# Side-chain changes in a minibinder against a YceI family protein

The target was a YceI family protein from Rhodocyclales.

Target sequence: MHRPPLTRLALAGALAFGTAGGAWAVEYGTLDSAASTVGFRFSQMGVTLDGQFKRFSGQLRFDPAKPEAASTTVEVPLSGIDTGTAEGNDEAKAKTWFDTAAHPVARFVSSGVKPLGANRYEVAGELTIKGNRRAVSFPVTYTPGPSAASFDGSLTLNRTDFGIGEGEWSSAEIVAHKVEVVFHLVAKPLAP

Starting binder sequence: MSEKLREFLEEIEELWEEIKKRAKREGRKELSPEDKEELKRLFRKYFPQNWKFFLDVYEKKLRE

Modelled complex:
């Protein structure tokens, strides 16, 4: 008895069930933003600080049998930043930081996906923040589930590559240049 | 780095060392009212639009 892919015409030929070895191809669609998180971590004056973006949207096309054909686009309205304080949120939106009045949305568009084994994938693409576009690449772990899958990963950014924190704020002595982005993305399978 | 930023870093390092010594001597893990006023004055001198955020960061810094 082989495991799927199933065919509707093979039912009669595989008395125990229809049979051939392999996994169903599964595609995923719209990200479930209520179940997903996008967080970040950075250092100011030697103190580790955490924040998150509570609102974002995205599309994910992913079939684990054909991972190189996968694609994703994620958009994050930057006005949804949560630094833990109202003052931090206001600062982050200001012209010297994200300048959300002129650049309201950060966007990631994938350009390639390579399997790394054990449900891990190297995802490459272009990240645009504050009008600055940069190529990024980062590992993602895929966890399948009966009603949804999750995609977990992290990447380290240099905020000055995006013009985030200008003038006196460009100094690493006040705010470190490295920002770690950590994400947990949940998506449901698309209906056939 | 600007001369203003360098002055800030020197002043905050000196003040912070003094605050840490006082807090340790008194067994405190939180800023005293005196500590907060000294920090507030310094942060307002260099960052008048952001001093509350700096104060929040330094309250966390003492607890660590």
């Amino acid at each position: 008895m082989h495991r799927p892919p199933l065919t509707r015409l093979a039912l009669a030929g595989a008395l125990a069930f229809g049979t051939a070895g392999g996994a169903w191809a599964v595609e995923y669609g719209t990200l479930d933003s209520a179940a997903s998180t996008v967080g970040f971590r950075f250092s100011q004056m030697g103190v580790t600080l955490d924040g998150q973006f509570k609102r974002f949207s995205g599309q994910l096309r992913f079939d684990p049998a054909k991972p190189e054909a996968a694609s994703t686009t994620v958009e994050v309205p930057l006005s949804g930043i949560d630094t833990g304080t109202a003052e931090g949120n206001d600062e982050a939106k200001a012209k010297t930081w994200f300048d959300t009045a002129a650049h309201p949305v950060a966007r990631f568009v994938s350009s390639g996906v390579k399997p790394l084994g054990a449900n891990r994938y190297e995802v490459a693409g272009e990240l645009t923040i504050k009008g600055n576009r940069r190529a990024v690449s980062f590992p993602v772990t895929y966890t399948p589930g009966p009603s949804a899958a999750s995609f977990d990963g992290s990447l380290t950014l240099n905020r000055t590559d995006f013009g985030i924190g200008e003038g006196e704020w460009s100094s690493a002595e006040i705010v470190a240049h490295k920002v770690e982005v950590v994400f947990h993305l949940v998506a449901k399978p698309l209906a056939p | 780095m600007s001369e203003k930023l360098r002055e800030f870093l020197e002043e905050i390092e000196e003040l912070w060392e003094e605050i840490k010594k006082r807090a340790k001597r008194e067994g405190r893990k939180e800023l005293s009212p005196e500590d907060k006023e000294e920090l507030k004055r310094l942060f307002r001198k260099y960052f008048p639009q952001n001093w509350k955020f700096f104060l929040d960061v330094y309250e966390k810094k003492l607890r660590e």

All structures and shifts in binding were computed, and none was checked by measurement.

## Tryptophan in place of Leu5

Relative to the starting design, the first parent, tryptophan in place of Leu5 was predicted to disfavor complex formation. Leu5, in helix 1, had rested against target Ile174. The variant could not be placed reliably, suggesting that the indole was too bulky here.

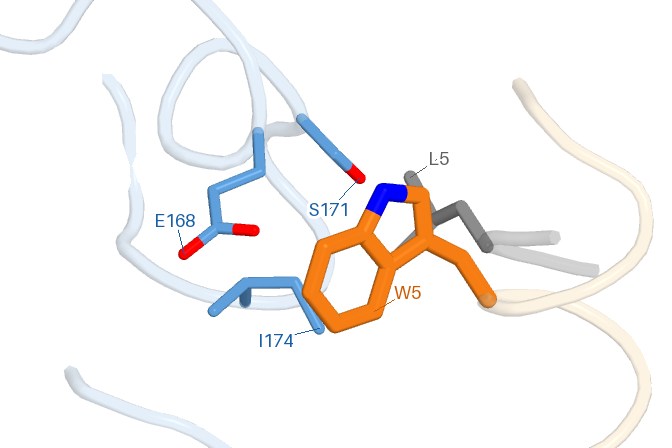
Tryptophan (orange) in place of Leu5 (gray), with target Glu168, Ser171 and Ile174 (blue). Each close-up shows one of several predicted models, with close polar atoms joined by dashes; the text follows the consensus of the predictions, so the two can differ.

## Phenylalanine in place of Tyr58

Phenylalanine in place of Tyr58 seemed to leave predicted affinity about where it was. Either ring lay against target Met45 from helix 3, so the hydroxyl probably contributed little. Tyrosine was retained.

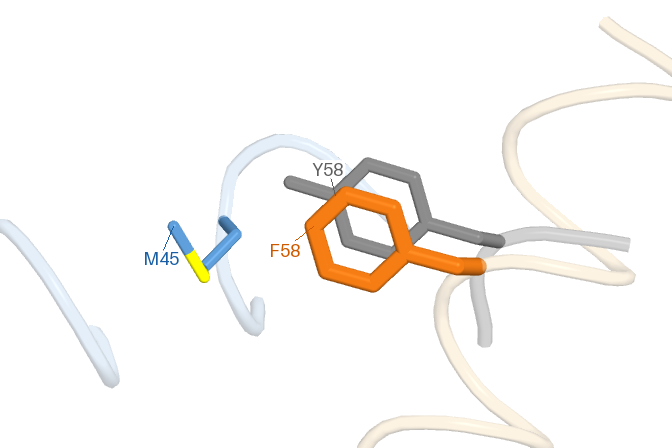
Phenylalanine in place of Tyr58, with target Met45.

## Glutamine in place of Leu5

The computed outcome of glutamine in place of Leu5 was a large improvement in target engagement. Glutamine preserved the packing against target Ile174 and added hydrogen bonds to target Ser170 and the backbone of Gly167 and Glu168. Its amide plausibly satisfied polar loop groups that leucine could not.

Elsewhere, binder Leu9 reached target Ile174, and binder Asn50 exchanged its hydrogen bond to target Glu91 for packing. This variant became the parent.

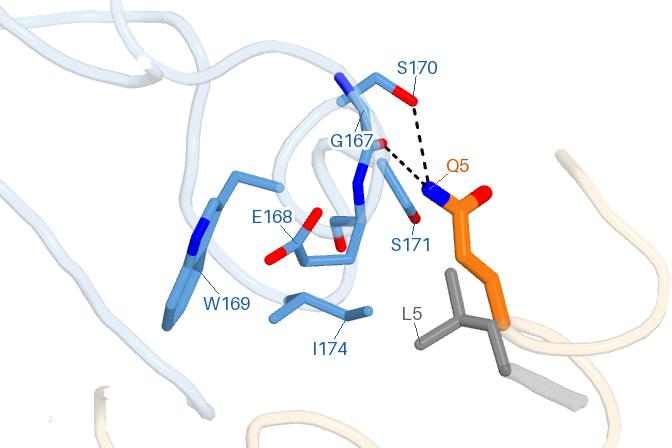
Glutamine in place of Leu5, with target Gly167, Glu168, Ser170 and Ile174.

## Histidine in place of Lys52

Relative to the parent, histidine in place of Lys52 was predicted to strongly disfavor complex formation. The helix 3 lysine had lain against target Glu87, whereas histidine found no lasting contact. Shorter and mostly uncharged, it probably complemented the carboxylate poorly.

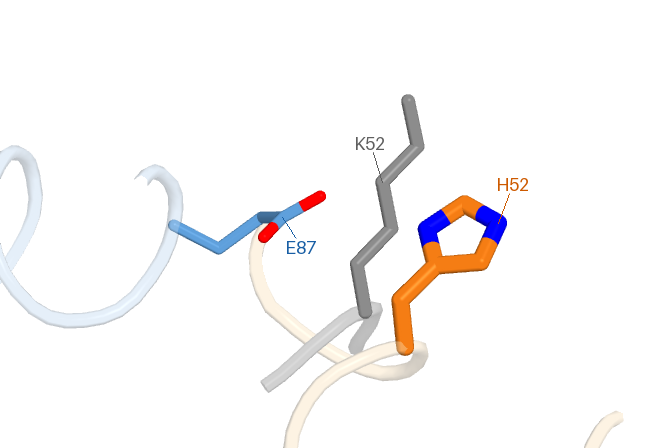
Histidine in place of Lys52, with target Glu87.

## Arginine in place of Tyr46

Arginine in place of Tyr46 appeared to leave modelled affinity lower. Both side chains only grazed target Glu168 from helix 2, so the added charge brought no salt bridge. The cost may have been indirect: binder Gln5 lost contact with target Ile174 and the Glu168 backbone, and binder Phe8 with target Met45.

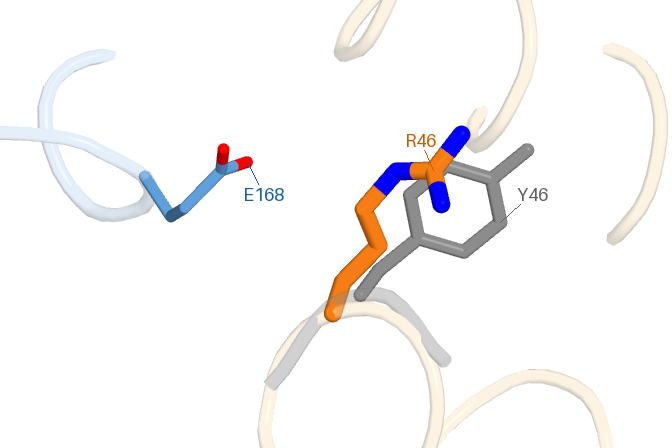
Arginine in place of Tyr46, with target Glu168.

## Glutamine in place of Asn50

For target engagement, the predicted outcome of glutamine in place of Asn50 was a large loss. This loop position still touched target Glu91 and Trp169, although binder Leu9 parted from target Ile174. The contacts did not explain so large an effect.

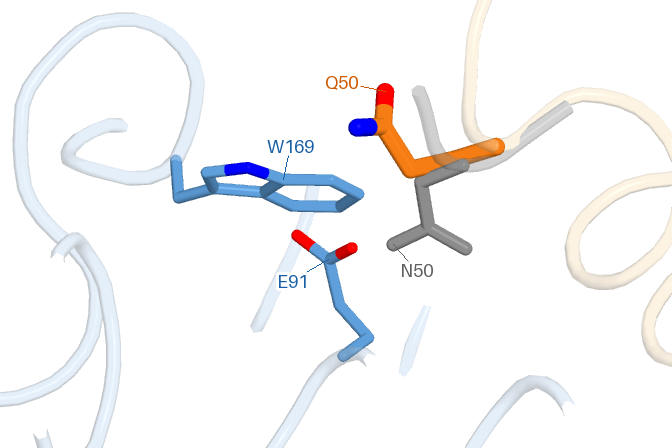
Glutamine in place of Asn50, with target Glu91 and Trp169.

## Proline in place of Phe54

Compared with the parent, proline in place of Phe54 strongly disfavored the modelled complex. The phenyl ring had nestled against target Met45 and Trp169, and no dependable binding arrangement emerged with proline. Lacking a backbone amide hydrogen, proline may have distorted helix 3 besides removing that packing.

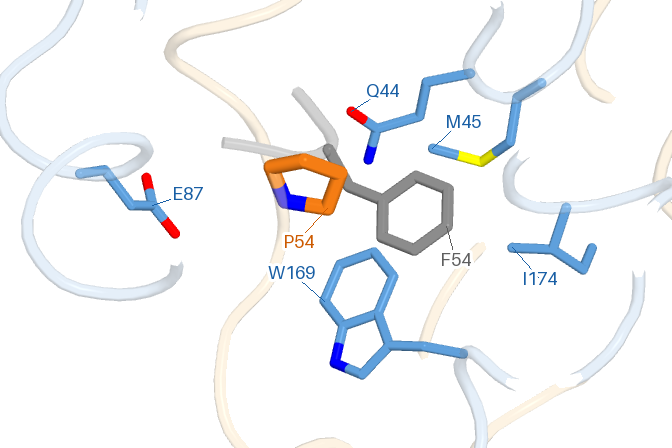
Proline in place of Phe54, with target Gln44, Met45, Trp169 and Ile174.

## Tyrosine in place of Phe53

Tyrosine in place of Phe53 seemed to leave predicted affinity far lower. Phe53, in helix 3, had fitted against target Gln44, Leu49 and Gly88. The variant's placement was uncertain, perhaps because this site had no room or partner for a hydroxyl.

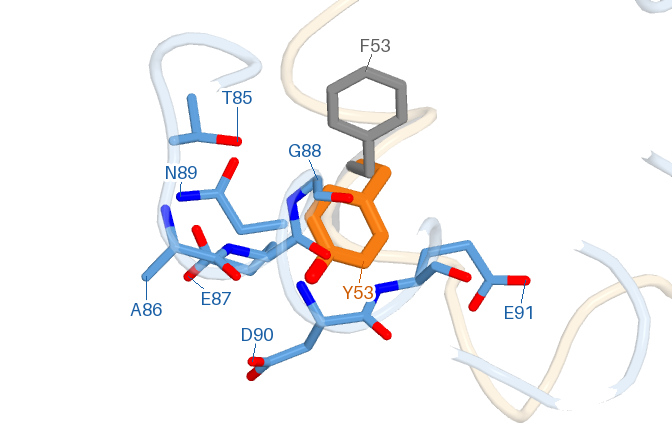
Tyrosine in place of Phe53, overlaid on the parent's pose, with target Thr85 through Glu91.

## Histidine in place of Phe47

The modelled result of histidine in place of Phe47 was a large loss of engagement. From its loop, Phe47 had covered target Glu168, Trp169 and Ile174, of which histidine retained only Glu168. Both it and binder Asn50 gained hydrogen bonds to that glutamate, apparently too little to replace the nonpolar packing. Binder Gln5 also lost target Ile174 and the Glu168 backbone, and binder Phe53 lost target Leu49.

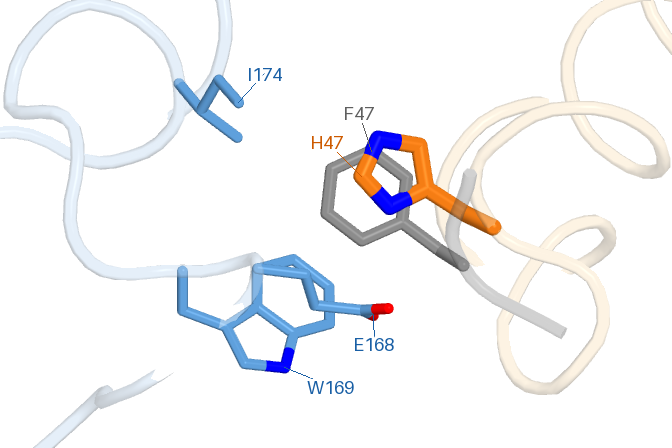
Histidine in place of Phe47, with target Glu168, Trp169 and Ile174.

## Asparagine in place of Phe47

Relative to the parent, asparagine in place of Phe47 was computed to greatly disfavor complex formation. No trustworthy bound structure was obtained. A small polar amide presumably could not cover target Trp169 and Ile174 as the ring had.

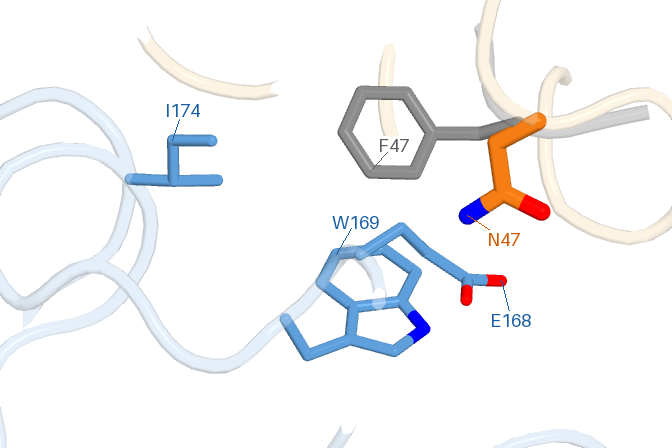
Asparagine in place of Phe47, overlaid on the parent's pose, with target Glu168, Trp169 and Ile174.

## Histidine in place of Asn50

Histidine in place of Asn50 appeared to leave expected affinity roughly unchanged, and asparagine was retained. Histidine maintained the packing against target Glu91 and Trp169. Glutamine had done so too, so these contacts did not reveal why only histidine was tolerated.

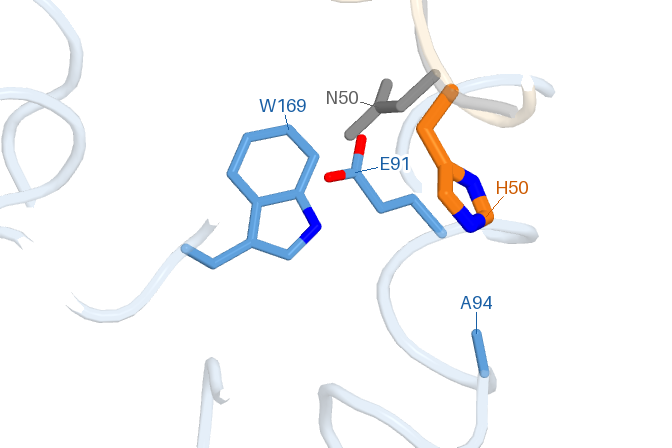
Histidine in place of Asn50, with target Glu91, Ala94 and Trp169.

## Methionine in place of Phe54

The predicted outcome of methionine in place of Phe54 was an improvement in engagement. Methionine kept the contacts with target Met45 and Trp169 and also reached Gln44, while binder Asp56 settled against target Thr85. A flexible, helix-compatible nonpolar chain may have followed this surface better than a rigid ring. This variant, which also carried Gln5, became the parent.

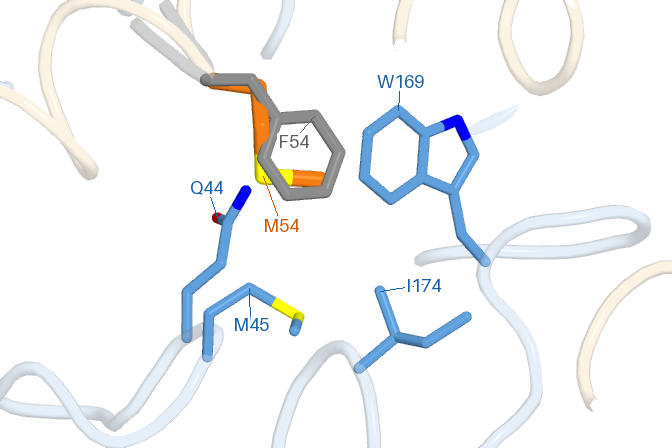
Methionine in place of Phe54, with target Gln44, Met45, Trp169 and Ile174.

## Tyrosine in place of Phe47

Against the new parent, tyrosine in place of Phe47 was predicted to strongly disfavor complex formation. The ring still met target Glu168, Trp169 and Ile174, and gained a hydrogen bond to the Glu168 backbone. However, binder Asp56 lost its hydrogen bond and packing with target Thr85. Accommodating the hydroxyl may have shifted the binder, although the local contacts did not explain the loss.

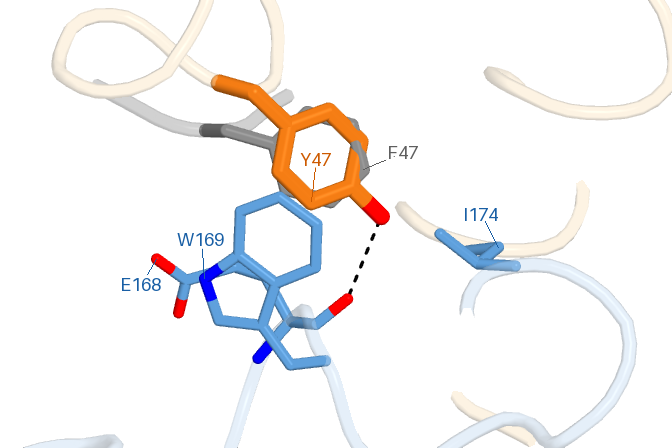
Tyrosine in place of Phe47, with target Glu168, Trp169 and Ile174.

## Methionine in place of Phe53

Methionine in place of Phe53 seemed to leave computed affinity lower. It stayed against target Gly88 but traded Gln44 and Leu49 for Glu91 and Trp169, and the backbone hydrogen bond to Glu91 disappeared. Binder Met54 lost target Gln44, while binder Gln5 and Asp56 lost hydrogen bonds to target Glu168 and Thr85, respectively. The phenyl ring had probably helped seat the wider interface.

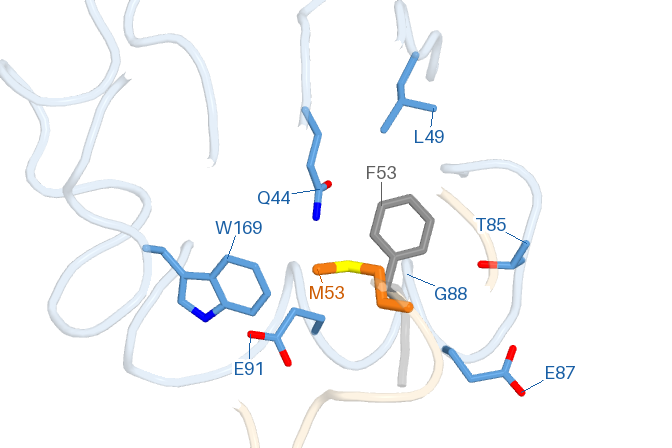
Methionine in place of Phe53, with target Gln44, Leu49, Gly88, Glu91 and Trp169.

## Lysine in place of Glu18

The computed outcome of lysine in place of Glu18 was essentially no change in engagement. Neither residue at this helix 1 position made sustained contact with the target, which likely made the charge reversal harmless. Glutamate was retained.

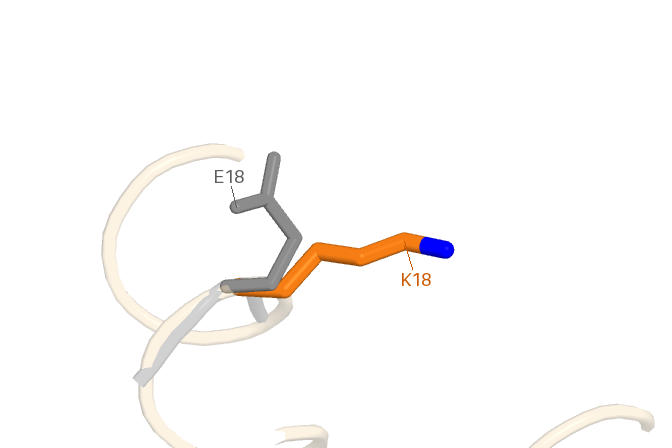
Lysine in place of Glu18, with no target residue near enough to draw.

## Alanine in place of Leu9

Relative to the parent, alanine in place of Leu9 was predicted to sharply disfavor complex formation. The helix 1 leucine had spanned target Met45, Glu173 and Ile174, and the variant lacked a well-defined binding mode. A methyl group was probably too short to bridge those loops.

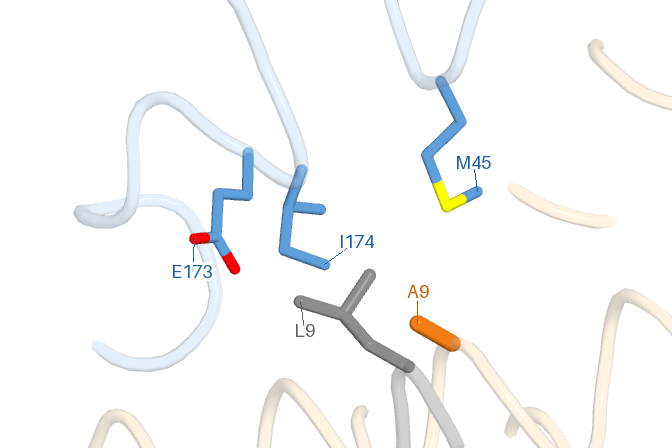
Alanine in place of Leu9, with target Met45, Glu173 and Ile174.

## Glutamine in place of Leu5 with methionine in place of Phe54

The best design carried these two changes alone. It was predicted to bind far better than the starting design, and its interface was modelled with confidence.

Final binder sequence: MSEKQREFLEEIEELWEEIKKRAKREGRKELSPEDKEELKRLFRKYFPQNWKFMLDVYEKKLRE

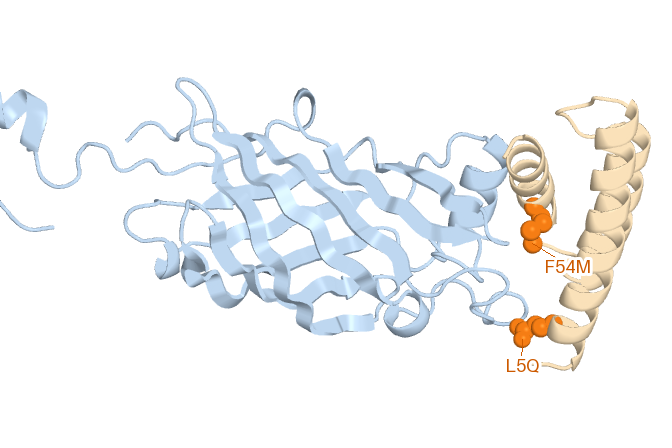
The final complex, with the target pale blue, the binder pale orange, and binder Gln5 and Met54 as orange spheres.

The predictions favored closely fitted nonpolar side chains around target Met45, Leu49, Trp169 and Ile174. On the binder, this meant leucine at 9, phenylalanine at 47 and 53, methionine at 54, and either tyrosine or phenylalanine at 58. Binder Phe8 and Val57 added packing but were never varied.

Among polar binder positions, the predictions favored glutamine at 5 to hydrogen-bond with the target's Gly167–Ser170 loop, lysine at 52 beside target Glu87, and asparagine or histidine at 50. Binder Asp56, Lys60 and Lys61, also untested, hydrogen-bonded to target Thr85 and the backbones of Thr48 and Met45, respectively.

The predictions disfavored tryptophan at 5, truncation at 9, arginine at 46, glutamine at 50, histidine at 52 and proline at 54. They also disfavored every replacement tried for binder Phe47 and Phe53, even those that added a hydrogen bond.